Mutating a nanobody against thioredoxin

The target is thioredoxin from Candidatus Thioglobus sp.: MIKKIVKLSSASCSPCKQYEPIFNSFKSELESLGWTIEILDVTEDRGGAYAQKYGVRGVPATLIIEEGKDPVVKMGVVNSVSDLLDS

The starting binder is a nanobody, numbered sequentially along its chain: QVQLVESGGGLVQAGGSLRLSCAASGSNFRNSYLGWYRQAPGKQRELVATITSGGSTRYADSVKGRFTISRDNAKNTVYLQMNSLKPEDTAVYYCRHLENGTGIMEIYWGQGTQVTVSS

Folding the sequences together gives this model.
Amino acid sequence: MIKKIVKLSSASCSPCKQYEPIFNSFKSELESLGWTIEILDVTEDRGGAYAQKYGVRGVPATLIIEEGKDPVVKMGVVNSVSDLLDS
Amino acid sequence: QVQLVESGGGLVQAGGSLRLSCAASGSNFRNSYLGWYRQAPGKQRELVATITSGGSTRYADSVKGRFTISRDNAKNTVYLQMNSLKPEDTAVYYCRHLENGTGIMEIYWGQGTQVTVSS
């Protein structure tokens, strides 16, 4: 069963630098809940493909992809697991 | 809102050249990060070339030595000079523009321009 979180960023992106330590502070909690995590750069082929597929128009963005559910796109900095998953 | 309009695509014989243009409006172009991407039928969109706000360039291995990205900040335009074209270069070419905004870096895409290289 697919249960994946994809963090889209870019090396040139100032708010992505802000998000990195925040996301890293709760990454282990997400993994303990069974999420597989990918971190991708939208200027590279794979990250760009994800951005195109999910209609992502800016970074940072966090994608929540779960089999049998509509994908969720959270734009900008997300401060906690609760803010990411409970909307 | 940034708008990107590509032009310069078309049909060309192998070994030929084309110059693609991407004109931007509504953009902080001088400080933007620009690129060209392409997508062939049935394939994922792939990077062709990028150019930073400072003018540093990067190219896909498949186009190095044949393609040149450049920018003209006075005309708000990014170019892709494509030389020694091969049938495998056939694709829709997209201009991409990255611009820092409040809280996010925004990603803009052009509509695409078709390049077809016949043998």
């Amino acid at each position: 069963m697919i249960k994946k979180i994809v963090k889209l960023s870019s090396a040139s992106c100032s708010p992505c630098k802000q998000y990195e330590p925040i996301f890293n502070s709760f990454k282990s909690e997400l993994e303990s809940l069974g999420w597989t995590i990918e971190i991708l750069d939208v200027t590279e082929d794979r990250g760009g493909a994800y951005a195109q597929k999910y209609g992502v128009r800016g970074v940072p963005a966090t994608l929540i992809i779960e089999e049998g559910k509509d994908p969720v796109v959270k734009m900008g900095v997300v401060n906690s697991v609760s803010d990411l998953l409970d909307s | 809102q940034v708008q990107l309009v590509e032009s310069g695509g078309g049909l060309v014989q192998a070994g030929g050249s084309l110059r693609l243009s991407c004109a931007a409006s509504g953009s902080n172009f001088r400080n933007s990060y620009l690129g060209w991407y392409r997508q062939a039928p049935g394939k994922q969109r792939e990077l062709v070339a990028t150019i930073t706000s400072g003018g540093s360039t990067r190219y896909a291995d498949s186009v190095k030595g044949r393609f040149t990205i450049s920018r003209d900040n006075a005309k708000n335009t990014v170019y892709l000079q494509m030389n020694s074209l091969k049938p495998e270069d056939t694709a829709v070419y997209y201009c991409r523009h990255l611009e820092n905004g409040t809280g996010i870096m925004e990603i803009y895409w052009g509509q695409g321009t078709q390049v077809t290289v016949s043998s």

All structures and binding effects here are computed rather than measured, and may be mistaken.

The binder's Ile107, in CDR3, rests against target Arg57 and Gly58 and forms a backbone-to-backbone hydrogen bond with Arg57. Does I107E render the binder less effective? Yes, far less effective in the prediction, which cannot place the variant reliably on the target. The site probably needs nonpolar packing, which a charged glutamate supplies poorly even with an arginine nearby.

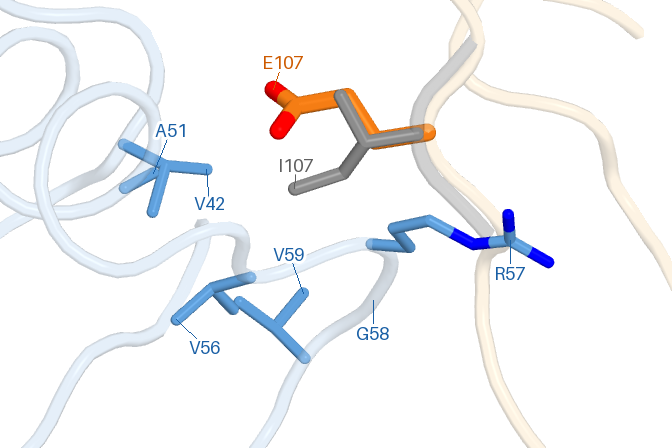
I107E laid onto the earlier pose near target Arg57 and Gly58, with the old side chain gray, the new one orange and target residues blue. The close-ups each come from a single predicted structure, whose polar contacts are dashed; the description keeps to bonds found in a majority of the models.

In the binder, Tyr33 of CDR1 touches target Ser12, while in CDR3 Ile104 touches Val59 and Met105 lies against Ser12, Cys13 and Val59, bonding to the Val59 backbone. What do Y33S, I104L and M105V together do to binding? They leave predicted binding about unchanged, and the starting design stays. Ser33 only grazes Ser12, Leu104 adds target Met75, and Val105 trades Ser12 for Pro15 while keeping the backbone bond. Gains and losses may cancel.

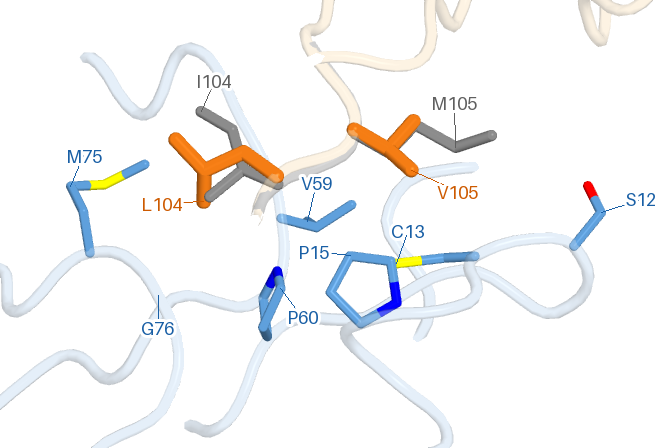
M105V and I104L near target Cys13, Pro15, Val59 and Met75.

Alongside Met105, the binder's Gly103 brushes target Pro15, Pro60 and Gly76, and Glu106 brushes Arg57 and Gly58. Should G103L with M105F and E106D be considered a gain-of-binding variant? No, it is predicted to lose binding heavily, and no credible complex emerges. A rigid phenylalanine may fit badly where flexible methionine lay, but this step cannot separate the three mutations.

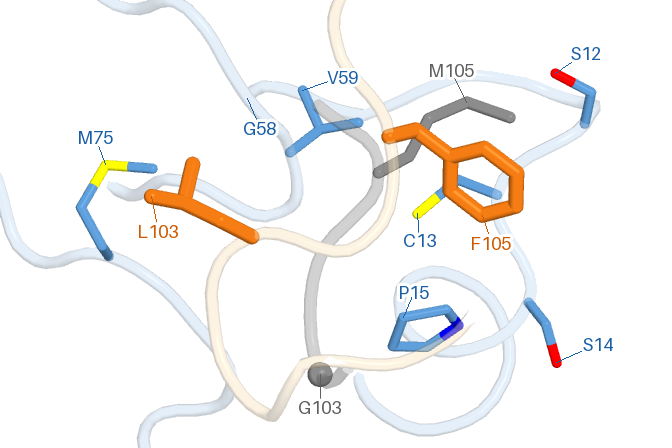
M105F and G103L near target Cys13, Pro15 and Val59.

The binder's Ile104 leans on target Val59. Does I104L alone cost us anything? No, it gains predicted binding and becomes the best design so far. Leu104 keeps Val59 and also reaches target Met75. Leucine branches farther from the backbone than isoleucine, which probably lets it cover more of this hydrophobic patch.

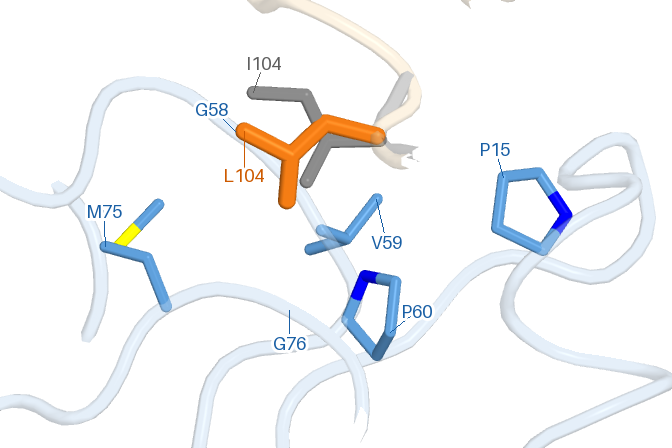
I104L near target Val59 and Met75.

The ring of binder Tyr33 sits against target Ser12. Does Y33I make the binder less effective? Yes, it is predicted to be less effective, and the mutation is set aside. Ile33 still meets Ser12, but binder Asn100 loses its hydrogen bond to that residue's backbone. Binder Tyr37 moves its hydrogen bond from the backbone of target Thr43 to that of Val42, where binder Arg96 also bonds. The cost may lie in this rearrangement.

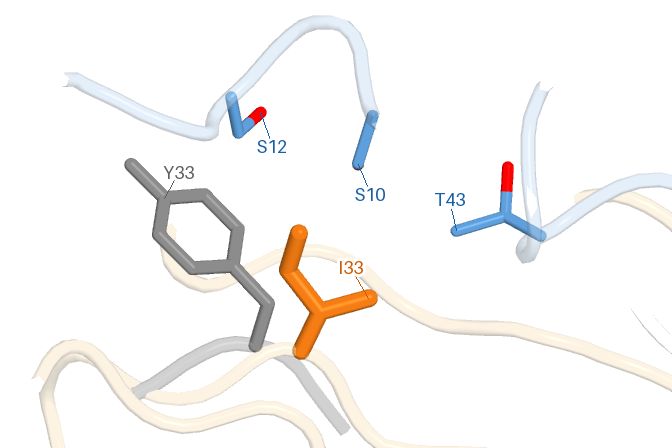
Y33I near target Ser10, Ser12 and Thr43.

Gly103, in the binder's CDR3, only skims target Pro15, Pro60 and Gly76. What does G103H do to binding? It enhances predicted binding and is carried forward with Leu104. His103 makes just slight contact with Pro15 and Pro60, so the contacts do not explain the gain. Replacing a flexible glycine might steady the loop.

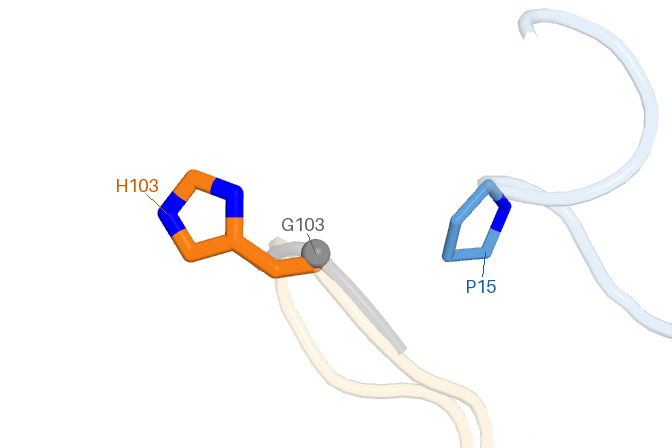
G103H beside target Pro15.

Binder Arg58, in CDR2, forms a salt bridge with target Glu44. In CDR3, Leu98 grazes target Ser10 and Thr43, and Ile107 now covers Val42 as well as Arg57 and Gly58. Is R58E with L98D and I107L a gain-of-binding variant? No, predicted binding falls sharply, and the binder has no dependable position on the target. Reversing the charge opposite Glu44 should turn attraction into repulsion, though either other mutation could contribute.

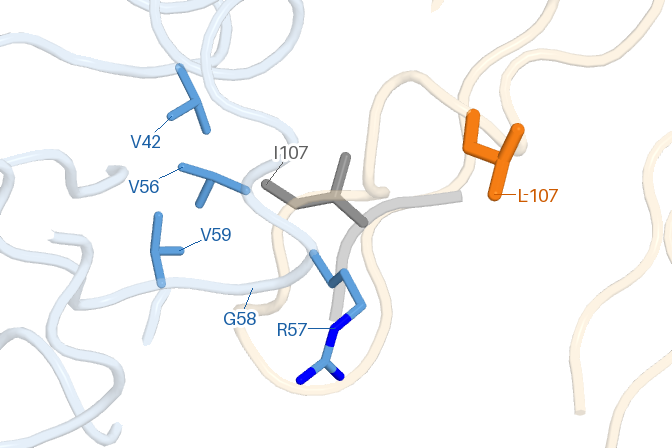
I107L laid onto the earlier pose near target Val42, Arg57 and Gly58.

In the binder's CDR3, Arg96 lightly touches target Val42 and Thr43, Asn100 hydrogen-bonds to the backbone of Ser12 and Ser14, and Gly101 skims Pro15. Do R96K, N100S and G101R cost us anything? Yes, much of the predicted binding is lost. Lys96 bonds to the Val42 backbone and Arg101 still only skims Pro15, but Ser100 makes no lasting contact. Serine may be too short to replace asparagine, and losing the glycine may also matter.

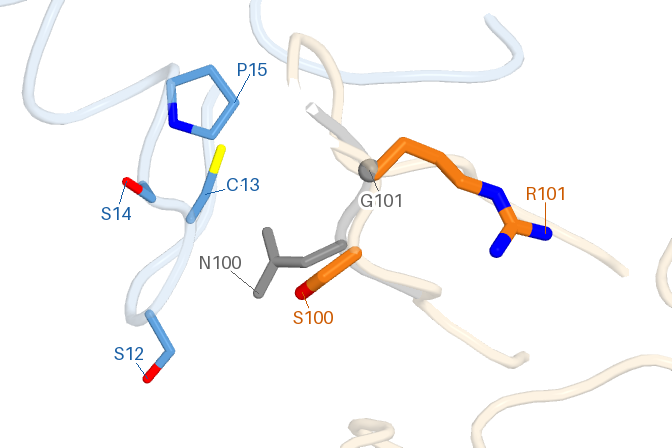
N100S and G101R near target Ser12, Ser14 and Pro15.

With His103 now in the binder, Tyr33 still rests on target Ser12. Does Y33I render this design less effective? No, it is predicted to be about equally effective, and Tyr33 stays. Ile33 hardly reaches Ser12, and binder Tyr37 loses its bond to target Thr43. Meanwhile, binder Leu47 settles against target Asp45, Trp109 against Gln52, and Arg96 bonds to the Val42 backbone. Asn100 keeps its bonds this time, which may explain the milder result.

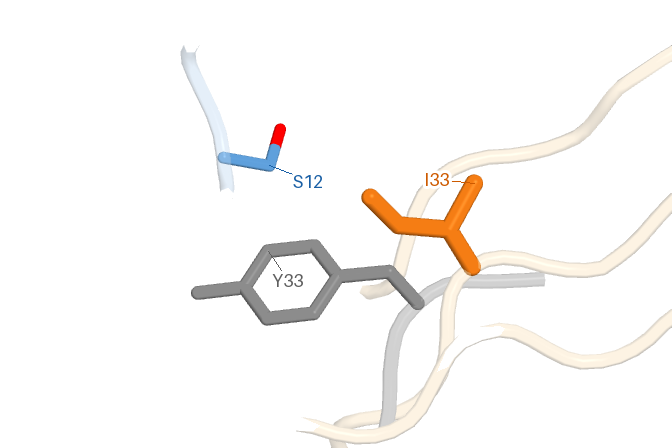
Y33I beside target Ser12.

Binder Arg96 grazes target Val42 and Thr43, Asn100 bonds to Ser12 and Ser14, and Met105 covers Ser12, Cys13 and Val59. What do R96S, N100W and M105N do to binding? They severely impair it in the prediction, leaving no trustworthy arrangement of the two proteins. Tryptophan is probably too bulky for the asparagine's site, and asparagine is a poor substitute for nonpolar methionine, but no single mutation can be blamed.

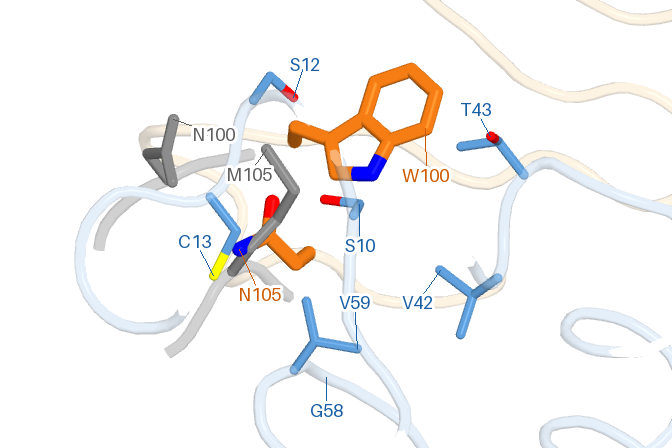
M105N and N100W near target Ser12, Cys13 and Val59.

Binder Leu104 spans target Val59 and Met75. Should L104T be considered a gain-of-binding variant? No, it loses predicted binding, and leucine stays. Thr104 retains Val59 but falls short of Met75. Like the original isoleucine, threonine branches close to the backbone, supporting the idea that reaching Met75 is leucine's advantage.

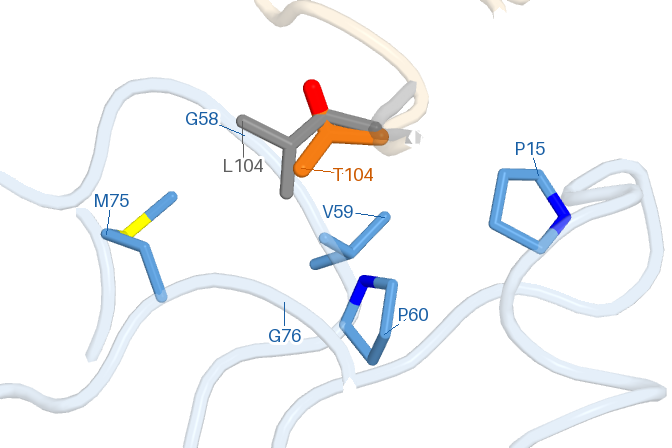
L104T near target Val59 and Met75.

Asn28, in the binder's CDR1, has no consistent contact with the target. Does N28D cost us anything? No, predicted binding holds about level, and the mutation is not adopted. Asp28 is likewise out of contact, so its charge probably has little to act on.

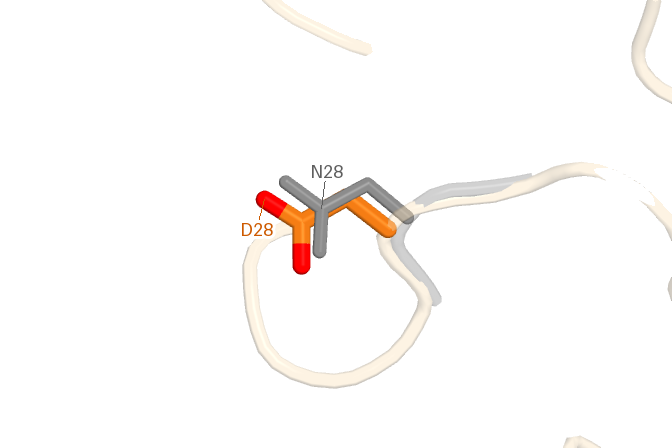
N28D, with no target residue close enough to be drawn.

Binder Ser32 in CDR1 and Ser53 in CDR2 make no regular contact with the target, while Tyr33 touches target Ser12. Do S32A, Y33I and S53A together render the binder less effective? No, it is predicted to be more effective, and all three join the best design so far. Neither alanine engages the target, and Ile33 only brushes Ser12.

The changes lie mostly elsewhere. Binder Tyr37 switches its hydrogen bond from target Thr43 to Val42 and meets Gly48, Leu47 rests on Asp45, and Met105 leaves Ser12. Binder Glu46 also no longer sits close to the like-charged target Asp45. Since Y33I alone was neutral on the same design, the alanines appear to contribute, perhaps by adjusting how the loops sit.

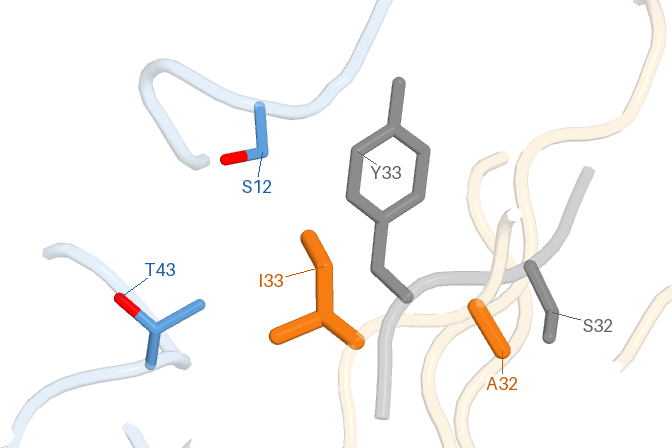
Y33I and S32A near target Ser12 and Thr43.

Binder Arg58 pairs with target Glu44, Glu106 skims target Arg57 and Gly58, and Ile107 lies against both while bonding to the Arg57 backbone. Is the effect of R58N, E106H and I107Y to enhance binding, impair it or leave it unchanged? They greatly impair predicted binding, and no convincing complex forms. Asparagine cannot make the salt bridge, and tyrosine may crowd the isoleucine's site, although the individual effects remain unknown.

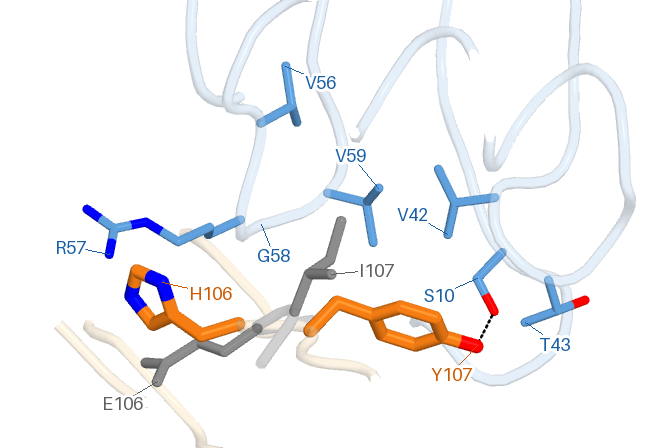
I107Y and E106H near target Val42, Arg57 and Gly58.

Gly101, in the binder's CDR3, makes only glancing contact with target Pro15. Should G101F be considered a gain-of-binding variant? No, it suffers a large predicted loss. Phe101 touches Pro15 just as lightly, so the contacts offer no explanation. The loop may need a backbone shape that glycine adopts most easily, which would also fit the poor result of the variant containing G101R.

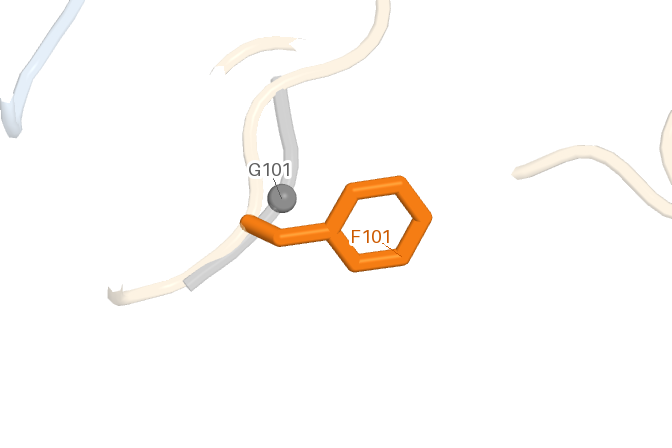
G101F, with no target residue near enough to appear.

Binder Met105 now lies against target Cys13 and Val59 and bonds to the Val59 backbone. Does M105E cost us anything? Yes, predicted binding drops steeply. Glu105 keeps the backbone bond and adds hydrogen bonds to target Ser10 and Ser12, but no longer packs against Val59. Binder Tyr37, Leu47 and Arg96 also lose contacts with target Gly48, Asp45 and Val42, respectively. The new bonds probably cannot repay the cost of putting a charge in a nonpolar site, where valine was tolerated in combination.

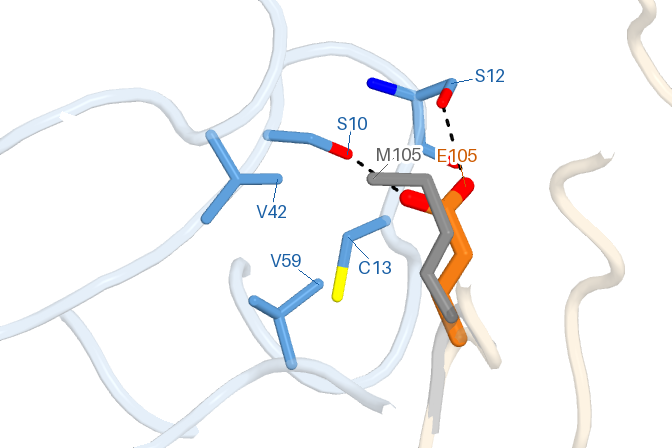
M105E near target Ser10, Ser12, Cys13 and Val59.

Binder Arg96 bonds to the backbone of target Val42, Asn100 bonds to that of Ser12 and Ser14, and Glu106 grazes Arg57 and Gly58. Do R96K, N100S and E106P make the binder less effective? Yes, much less effective in the prediction. Lys96 preserves its bond and Pro106 remains peripheral, but Ser100 again loses hold of the target. Binder Met105 also shifts from target Val59 to Pro15. Losing the asparagine's bonds is a plausible cause, though R96K accompanies N100S both times and proline could distort the loop.

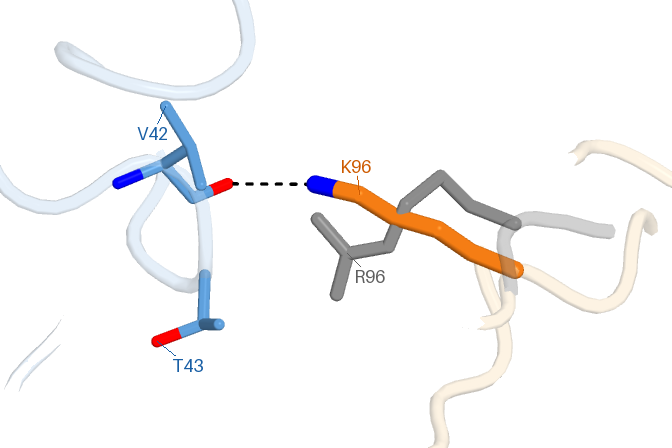
R96K near target Val42 and Thr43.

Binder Asn100 hydrogen-bonds to the backbone of target Ser12 and Ser14. What does N100Y alone do to binding? It strongly impairs predicted binding, leaving the binder without a reliable placement. Together with the serine and tryptophan variants, this suggests that the site needs both the size and the hydrogen-bonding amide of asparagine.

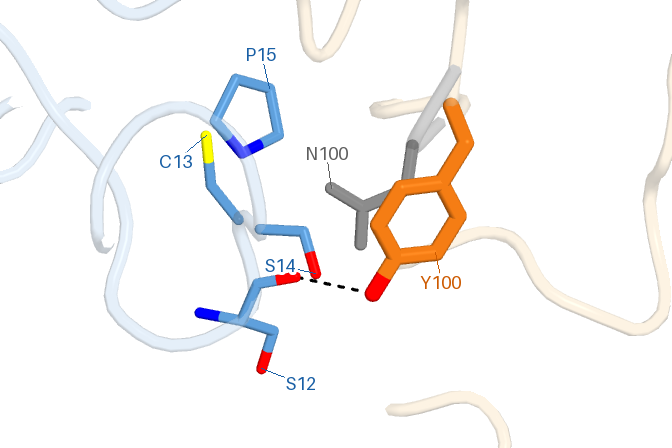
N100Y near target Ser12, Cys13, Ser14 and Pro15.

The best design overall carries S32A, Y33I, S53A, G103H and I104L. It is predicted to bind far better than the starting design, with moderate confidence in its modelled interface.

Its sequence is: QVQLVESGGGLVQAGGSLRLSCAASGSNFRNAILGWYRQAPGKQRELVATITAGGSTRYADSVKGRFTISRDNAKNTVYLQMNSLKPEDTAVYYCRHLENGTHLMEIYWGQGTQVTVSS

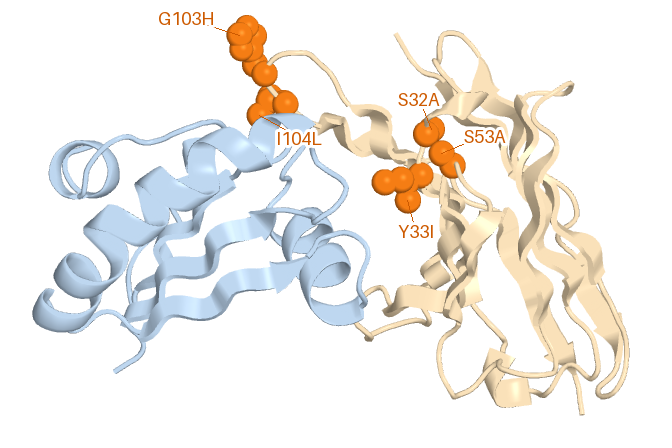
The final complex, with the target pale blue, the binder pale orange and the side chains that differ from the start as orange spheres.

Against this target, the predictions favor a CDR3 with nonpolar side chains of the proper reach: Leu104 across target Val59 and Met75, Met105 against Cys13 and Val59, and Ile107 against Arg57 and Gly58. The latter two also pair their backbones with the target's. Beside them, the predictions favor Asn100 bonding to the backbone of target Ser12 and Ser14, glycine at binder position 101 and histidine at 103. Ala32, Ile33 and Ala53 are favored as a set.

The rest of the modelled interface uses binder Tyr37 and Arg96 to hydrogen-bond to the target Val42 backbone, Leu47 to contact Glu44 and Asp45, and Arg45 and Trp109 to rest on Gln52. A positive side chain at binder position 58 suits target Glu44, although it is only ever changed in combination. The predictions disfavor glutamate at binder positions 105 and 107, a short polar residue at 104, and aromatic bulk at 100 or 101, and they do not reward new hydrogen bonds that come at the expense of nonpolar packing.